# Refining a minibinder against a helix-turn-helix protein

The target is a helix-turn-helix domain-containing protein from Trichococcus flocculiformis.

Target sequence: METGKLVRAIRLNKKLKAKDVYTDILTRPASIRFERGESDTTTERLFLILQRLNISLDEFYFLYYNSRENPLFQILDELVRVHKLSDGESLLILERGFSAQYEKTSYLGYLHYACIARLLATTYVELPYPKKQVEIILDYLFQIQS

Starting binder sequence: SEEEEKLYRKDLERKDNIERELEFDLRINERDREELKGSGDEEFKRKVQDRIELFRFLIGLVRRVKELVREEMRESR

Predicted complex (target, then binder):
């Protein structure tokens, strides 16, 4: 479990003692197991721990994030390849594929890549209507909120 | 009108969110580029650089689209 190992790395980098971070959140045995990656913790406890570390959740996730193992970045590479070929029709094909994966999985990453593919495709079609780019982005993002 | 302006503001908020997500992805790949400087994995280095260039392009495009929405808001008043 990588969460506790990362917390330990941050705590040691900031030169904080375990008691400075875990008092009233985890017992000493629990904190040791957590930092060794032998246990996980609740979301509520993690937020309290991050406050003690003085780090935002956003920055913690940035440090946690392993892009080489992220399947969405591997899918992004195909989008990048098609974009470099300046092939607007292939970008629309990728958009439809990403939209289908979103419908199947509900994973927002696919929706965001579908939006990116559509936006890129509009740069290879004549842009007499900048409003259409706004509508395309809006339509895909609104699917989650409407 | 007030109703049109509210829709434009909501649209701008959505574009802000897209821009922030792109900026996060850009930060991730810039970190990876720095970490890869000593690596011999040239194919992955090239992929990371290509992603960075795409994200910079997309961020610029989103910013341009946001300005067009702002102009449309001003014209609709």
């Amino acid at each position: 479990m990588e969460t506790g190992k990362l917390v330990r790395a941050i705590r040691l980098n900031k030169k904080l003692k375990a008691k400075d971070v875990y008092t009233d959140i985890l017992t000493r045995p629990a904190s040791i197991r957590f930092e060794r990656g032998e246990s996980d913790t609740t979301t509520e406890r993690l937020f309290l721990i991050l406050q003690r570390l003085n780090i935002s959740l956003d920055e913690f996730y940035f440090l946690y994030y392993n892009s080489r193992e992220n399947p969405l970045f591997q899918i992004l590479d195909e989008l990048v390849r098609v974009h470099k070929l300046s092939d607007g029709e292939s970008l629309l094909i990728l958009e439809r594929g990403f939209s289908a994966q979103y419908e199947k999985t509900s994973y927002l990453g696919y929706l965001h890549y579908a939006c990116i593919a559509r936006l890129l495709a509009t740069t290879y079609v004549e842009l007499p209507y900048p409003k259409k780019q706004v509508e395309i982005i809006l339509d895909y993002l609104f699917q989650i909120q409407s | 009108s007030e109703e049109e302006e509210k829709l434009y503001r909501k649209d701008l908020e959505r574009k802000d969110n897209i821009e922030r997500e792109l900026e996060f992805d850009l930060r991730i790949n810039e970190r990876d580029r720095e970490e890869l400087k000593g690596s011999g994995d040239e194919e992955f280095k090239r992929k990371v650089q290509d992603r960075i260039e795409l994200f910079r392009f997309l961020i610029g495009l989103v910013r341009r689209v946001k300005e067009l929405v702002r102009e449309e808001m001003r014209e609709s008043r």

All structures and outcomes described here are computed predictions, and none has been measured in the laboratory.

## 1. Asp25 to Leu

Swapping Asp25 to Leu in the binder's first helix is expected to hurt binding, so the starting design remains the template, the best design so far. Asp25 lies against the target's Phe73. Leucine might seem a natural partner for an aromatic ring, but this candidate cannot be placed reliably on the target, and the old contact does not explain the loss.

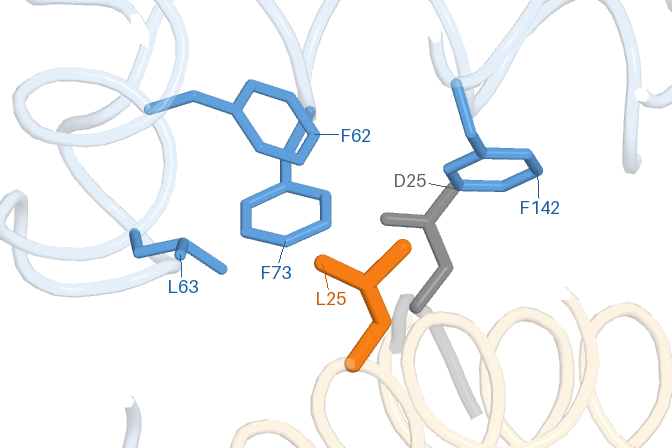
Binder Asp25 to Leu, with the old side chain in gray, the new one in orange, and target Phe62, Leu63, Phe73 and Phe142 in blue. In every panel, a dashed line is a polar contact in that particular model; the text goes by what most predictions agree on, which may be fewer bonds.

## 2. Lys47 to Asn

With Lys47 changed to Asn in the second helix, the binder is predicted to bind far more weakly. Lys47 rests against the target's Asp77. Asparagine's contacts are uncertain, but being shorter and neutral, it probably gives up both reach and a favorable charge near that acid.

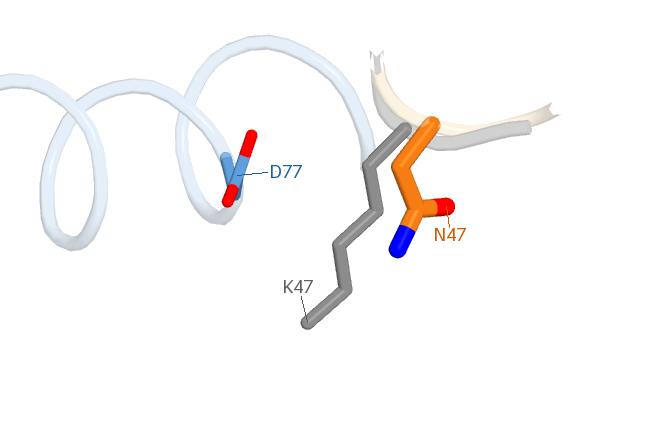
Binder Lys47 to Asn beside target Asp77, overlaid on the template's pose.

## 3. Arg27 to Leu

Arg27 to Leu, in the first helix, is predicted to diminish binding. The arginine forms a salt bridge with the target's Glu59 and leans on its Phe62. No dependable arrangement emerges for the candidate. Leucine could in principle meet the ring, but it cannot pair with the acid, which may account for the loss.

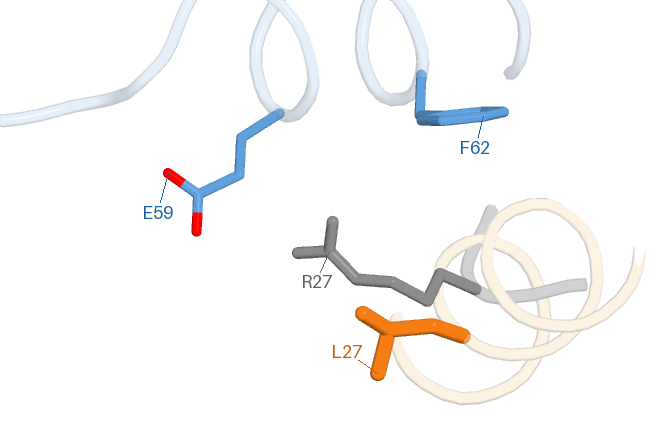
Binder Arg27 to Leu near target Glu59 and Phe62.

## 4. Asp50 to Trp

Replacing Asp50 with Trp in the second helix is predicted to destabilize the complex greatly. Asp50 touches the target's Val80 and makes a salt bridge with its Lys84. Where tryptophan would settle is unclear, but it removes the charge pair and adds a large ring that may not fit.

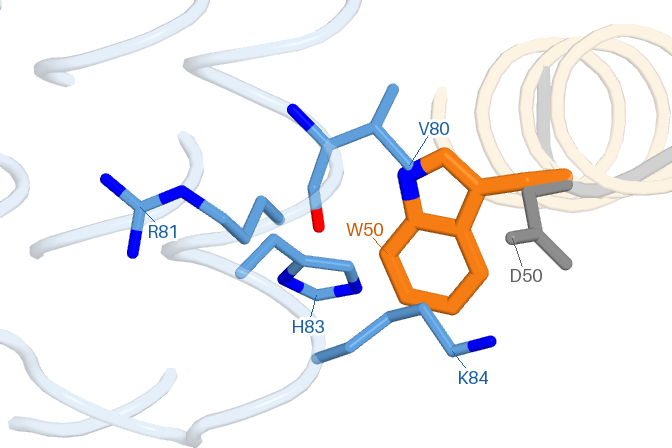
Binder Asp50 to Trp on the template's pose, with target Val80, Arg81, His83 and Lys84.

## 5. Asp25 to Leu and Glu72 to Gln

This candidate combines Asp25 to Leu with Glu72 to Gln and is predicted to bind worse. In the template, Asp25 meets target Phe73, while Glu72, late in the second helix, forms a salt bridge with target Lys131. Glutamine lacks the charge for that bridge. However, the new geometry is uncertain and Leu25 is already unfavorable alone, so the effect of Gln72 is unknown.

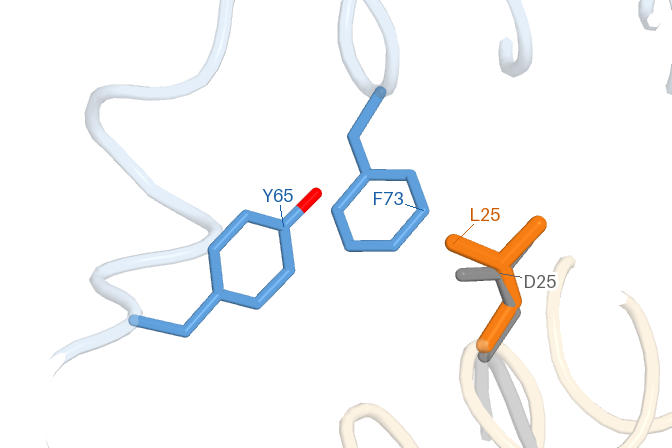
Binder Asp25 to Leu near target Tyr65 and Phe73, superimposed on the template's pose.

## 6. Asp41 to Lys and Leu54 to Phe

Together, Asp41 to Lys and Leu54 to Phe are expected to hurt binding. Asp41, in the binder's loop, pairs with target Arg68, and Leu54, in the second helix, nestles among target Val80, His83 and Leu120. Lysine could repel the arginine and phenylalanine could crowd its neighbors. With no trustworthy structure and neither swap tried alone, the blame cannot be assigned.

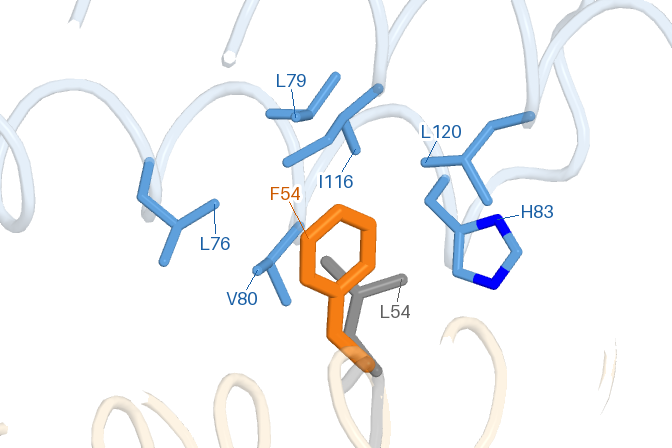
Binder Leu54 to Phe on the template's pose, among target Leu76, Leu79, Val80, His83, Ile116 and Leu120.

## 7. Asp50 to Tyr

The candidate carrying Asp50 to Tyr is predicted to bind much worse. Its placement is unresolved, but tyrosine, like tryptophan, cannot preserve the salt bridge to target Lys84. Both results suggest that the site beside target Val80 prefers a small acid, although they do not separate lost charge from added bulk.

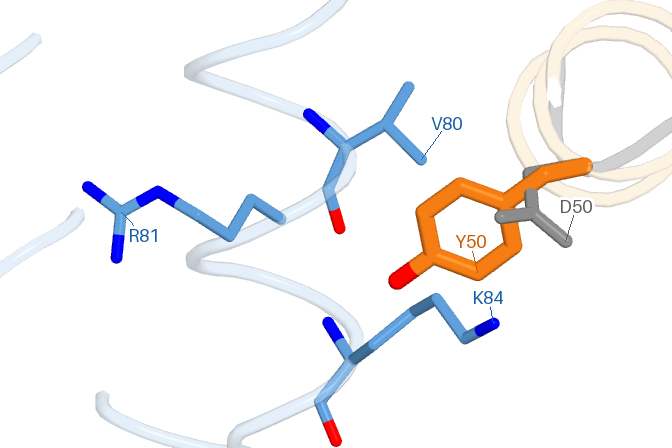
Binder Asp50 to Tyr overlaid on the template's pose, with target Val80, Arg81 and Lys84.

## 8. Arg31 to Asp

Changing Arg31 to Asp in the first helix is predicted to diminish binding sharply. Arg31 lies along target Phe62 and hydrogen-bonds to the target's backbone at Phe62 and Tyr65. The new contacts are unknown, but aspartate is short and cannot donate those bonds, and its charge probably sits poorly near backbone carbonyl oxygens.

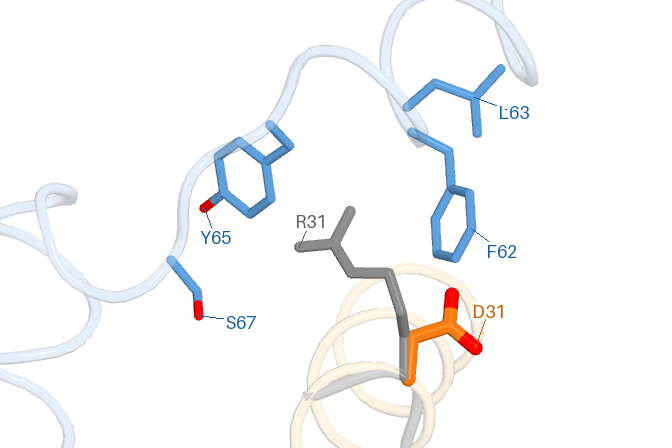
Binder Arg31 to Asp on the template's pose, near target Phe62, Leu63, Tyr65 and Ser67.

## 9. Asp25 to Lys

When Asp25 becomes Lys, the binder is predicted to bind more weakly, and the starting design is still the template. Whether lysine keeps the contact with target Phe73 cannot be determined. Since hydrophobic and positive replacements both lose ground, aspartate's small size or polar chemistry may matter in a way that this contact does not reveal.

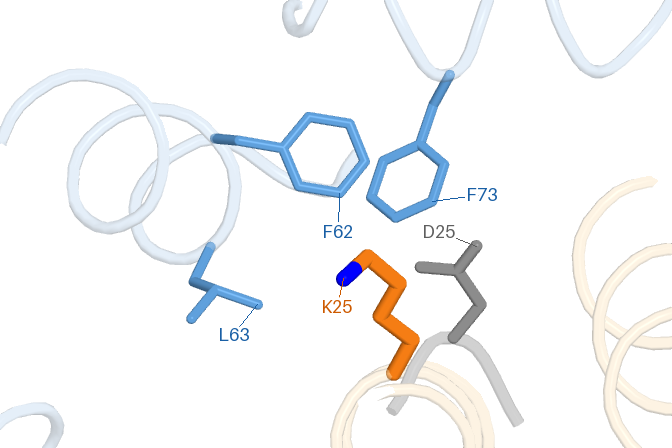
Binder Asp25 to Lys with target Phe62, Leu63 and Phe73.

## 10. Arg14 to Phe

Arg14 to Phe, in the first helix, is predicted to boost binding, and this candidate becomes the template. Arginine touches target Phe142, whereas phenylalanine settles among target Leu111, His112, Cys115, Tyr140 and Ile144. This largely hydrophobic patch plausibly suits an aromatic ring better than a charged group.

The binder also repositions. Its Tyr8, Asp11 and Ile18 now reach target Val134, Ile137 and His112, respectively, while its Asp41 loses the salt bridge to target Arg68.

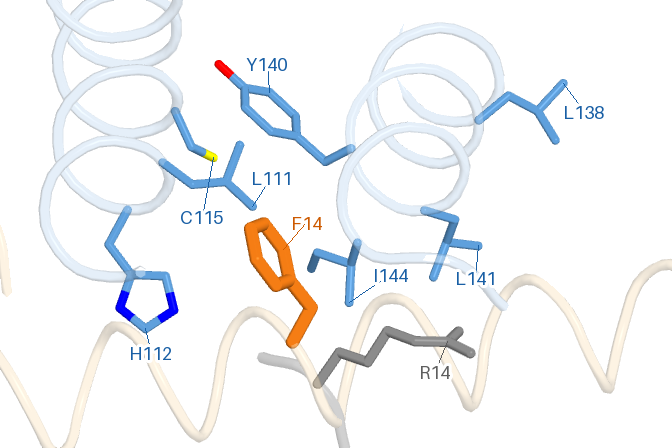
Binder Arg14 to Phe among target Leu111, His112, Cys115, Leu138, Tyr140, Leu141 and Ile144.

## 11. Arg51 to Leu

On the Phe14 template, Arg51 to Leu is expected to hurt binding severely. From the second helix, Arg51 contacts target Leu76 and forms a salt bridge with target Asp77. The candidate has no reliable modelled position, but leucine offers only nonpolar contact, so the missing charge pair is a likely cause.

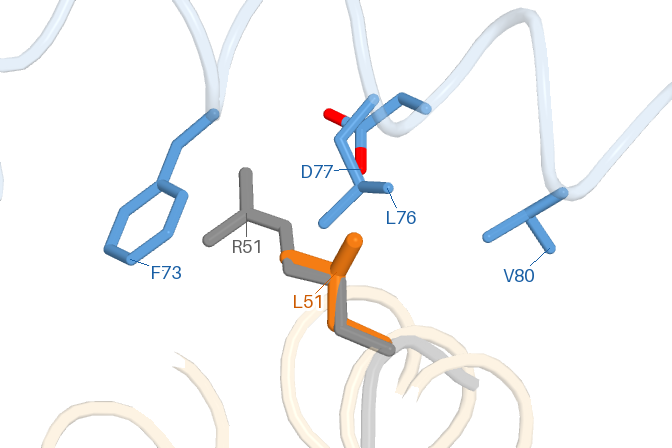
Binder Arg51 to Leu superimposed on the template's pose, with target Phe73, Leu76, Asp77 and Val80.

## 12. Asp50 to Trp

Asp50 to Trp, now alongside Phe14, is predicted to destabilize the complex greatly. In this template Asp50 still touches target Val80 and pairs with target Lys84, and the tryptophan candidate again cannot be positioned with certainty. The preference for aspartate appears to survive the binder's repositioning.

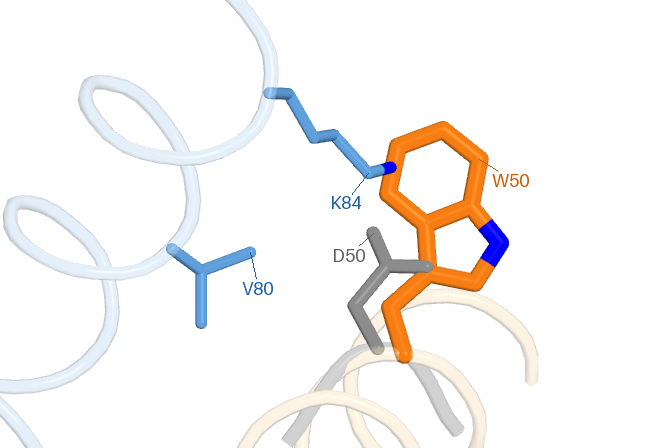
Binder Asp50 to Trp beside target Val80 and Lys84, overlaid on the template's pose.

## 13. Arg31 to Trp

A binder with Arg31 swapped to Trp is predicted to bind worse. Arginine's hydrogen bonds to the backbone of target Phe62 and Tyr65 disappear, and tryptophan finds no lasting partner.

As the binder moves, its Asp25 gains a hydrogen bond to target His112 and its Asp41 rejoins target Arg68. Its Tyr8, Asp11 and Phe14, however, part from target Val134, Ile137 and Leu111, respectively. The gains apparently do not cover the losses.

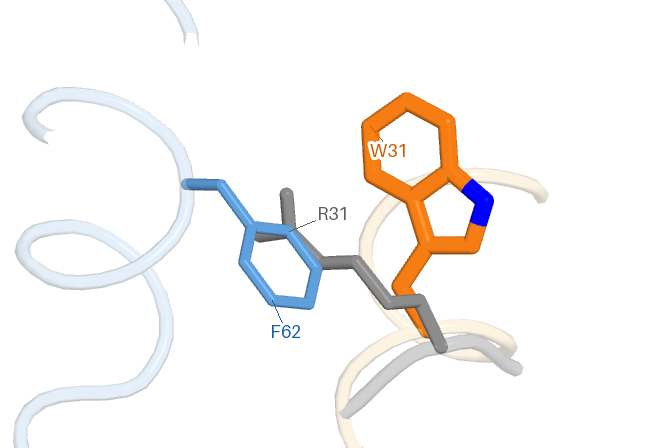
Binder Arg31 to Trp near target Phe62, with the template laid onto the candidate's pose.

## 14. Ile18 to Trp

Exchanging Ile18 for Trp in the first helix is predicted to diminish binding. Tryptophan keeps isoleucine's contacts with target His112, Cys115 and Ile116, adds Leu119, and hydrogen-bonds to His112. Yet binder Tyr8, Asp11 and Phe14 lose touch with target Val134, Ile137 and Leu111, respectively. The larger ring may prop the neighboring stretch of helix away, so richer local contacts can come at a cost elsewhere.

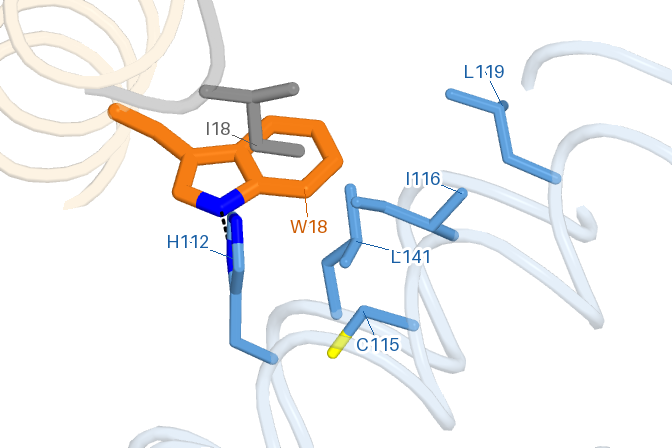
Binder Ile18 to Trp with target His112, Cys115, Ile116, Leu119 and Leu141.

## 15. Lys15 to Leu

With Lys15 changed to Leu in the first helix, the binder is predicted to bind more tightly, and Leu15 joins Phe14 in the template. Lysine only grazes target Leu119, while leucine rests against target Leu141, probably extending the hydrophobic contact around Phe14.

Nearby, binder Tyr8 trades target Val134 for Leu138. Binder Asp11 leaves target Ile137 and hydrogen-bonds to target Gln145, which Phe14 now touches too.

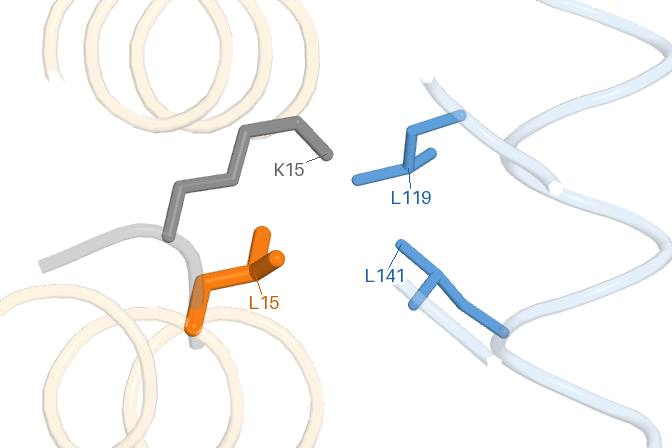
Binder Lys15 to Leu near target Leu119 and Leu141.

## 16. Asp32 to Gln and Phe55 to Leu

Pairing Asp32 to Gln with Phe55 to Leu is predicted to stabilize the complex, and both swaps enter the template. In the first helix, Asp32's hydrogen bond to target Ser67 gives way to glutamine's faint contact with target Phe62, Asn66 and Ser67. In the second, Leu55 meets target Leu76 as phenylalanine does.

Binder Lys10 and Leu22 gain contact with target Gln145 and Tyr113, respectively. Binder Phe24 leaves target Tyr65, Arg27 leaves target Phe62, and Arg31 loses its hydrogen bond to that residue's backbone. The smaller Leu55 may let the surfaces settle differently, but neither swap can be credited alone.

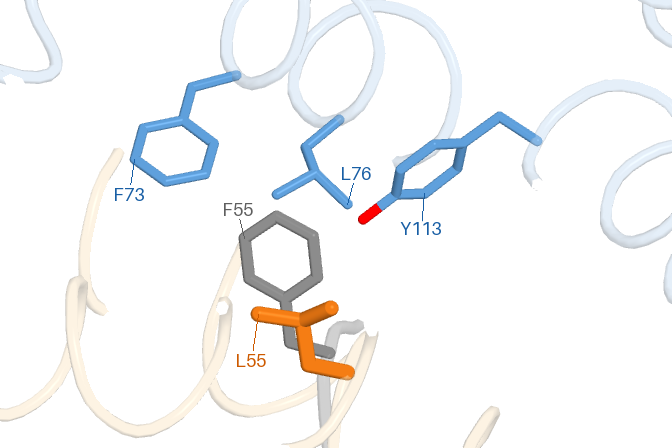
Binder Phe55 to Leu with target Phe73, Leu76 and Tyr113.

## 17. Arg31 to Ile

Arg31 to Ile is predicted to leave binding about the same, so the template keeps arginine. Here Arg31 simply lies against target Phe62, and isoleucine touches target Leu63 instead. The earlier swaps at this position remove backbone hydrogen bonds that this template already lacks, which may explain why arginine is now replaceable.

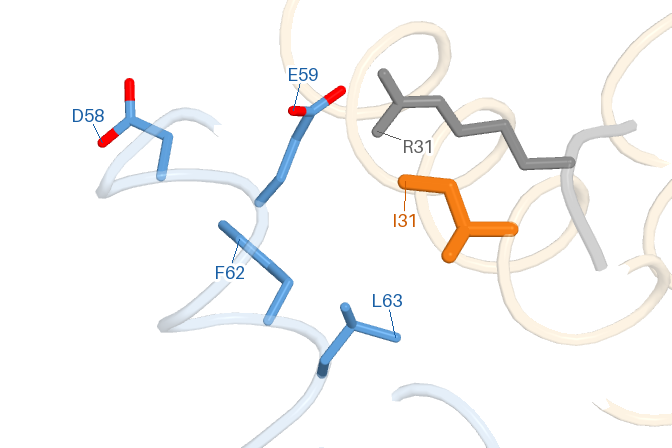
Binder Arg31 to Ile near target Asp58, Glu59, Phe62 and Leu63.

## 18. Gln32 to Lys

Swapping Gln32 to Lys is expected to make little difference, and the template is unchanged. Glutamine only skims target Phe62, Asn66 and Ser67, and lysine just brushes Asn66. With either side chain so loosely engaged, there is probably little to gain or lose.

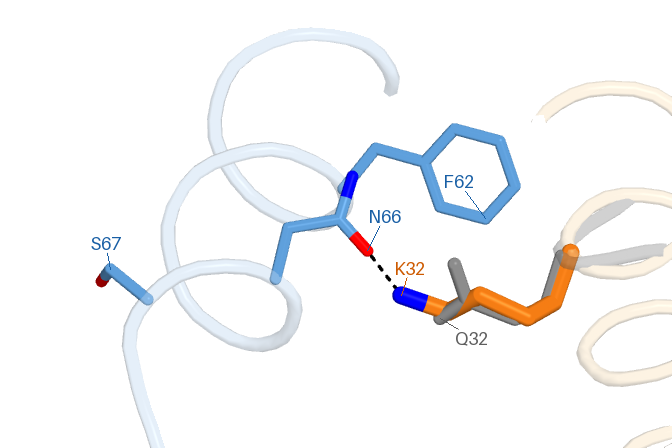
Binder Gln32 to Lys beside target Phe62, Asn66 and Ser67.

## What this target wants from a binder

The best design overall is candidate 16, which carries Arg14 to Phe, Lys15 to Leu, Asp32 to Gln and Phe55 to Leu. It is predicted to bind far better than the starting design, and its interface is modelled with confidence.

Final binder sequence: SEEEEKLYRKDLEFLDNIERELEFDLRINERQREELKGSGDEEFKRKVQDRIELLRFLIGLVRRVKELVREEMRESR

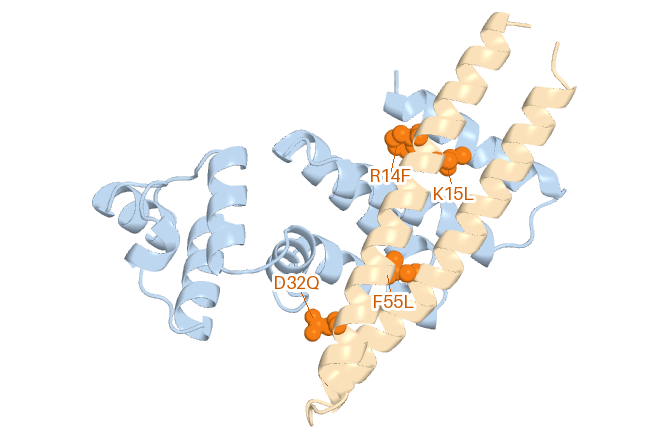
The whole final complex, with the target in pale blue, the binder in pale orange, and side chains that differ from the start as orange spheres.

On the binder's first helix, the predictions favor hydrophobic side chains of suitable size: an aromatic ring at position 14 against target Leu111, His112, Cys115, Leu141 and Ile144, leucine at 15 against Leu141, and isoleucine at 18 against His112, Cys115 and Ile116. Further along, binder Glu21 and Asp25 hydrogen-bond to target His112 and Tyr113, respectively, and binder Ile28 meets the rings of target Tyr61, Phe62 and Phe73.

On the second helix, they favor keeping charges matched, with Lys47 and Arg51 facing target Asp77 and Asp50 facing target Lys84. Beside these, binder Leu54, Leu55, Phe57, Leu58 and Leu61 cover a mostly nonpolar target surface that includes Leu76, Val80, Ile116, Leu119 and Leu120, although none of those binder positions is varied alone.

The predictions argue against replacing the charged residues at binder positions 47, 50 and 51, against tryptophan at 18, and against leucine or lysine at 25. Leucine at 27 and aspartate or tryptophan at 31 are also unfavorable in templates where those arginines make polar contacts. In the final design, position 31 is predicted to tolerate isoleucine and position 32 lysine, with no benefit from either.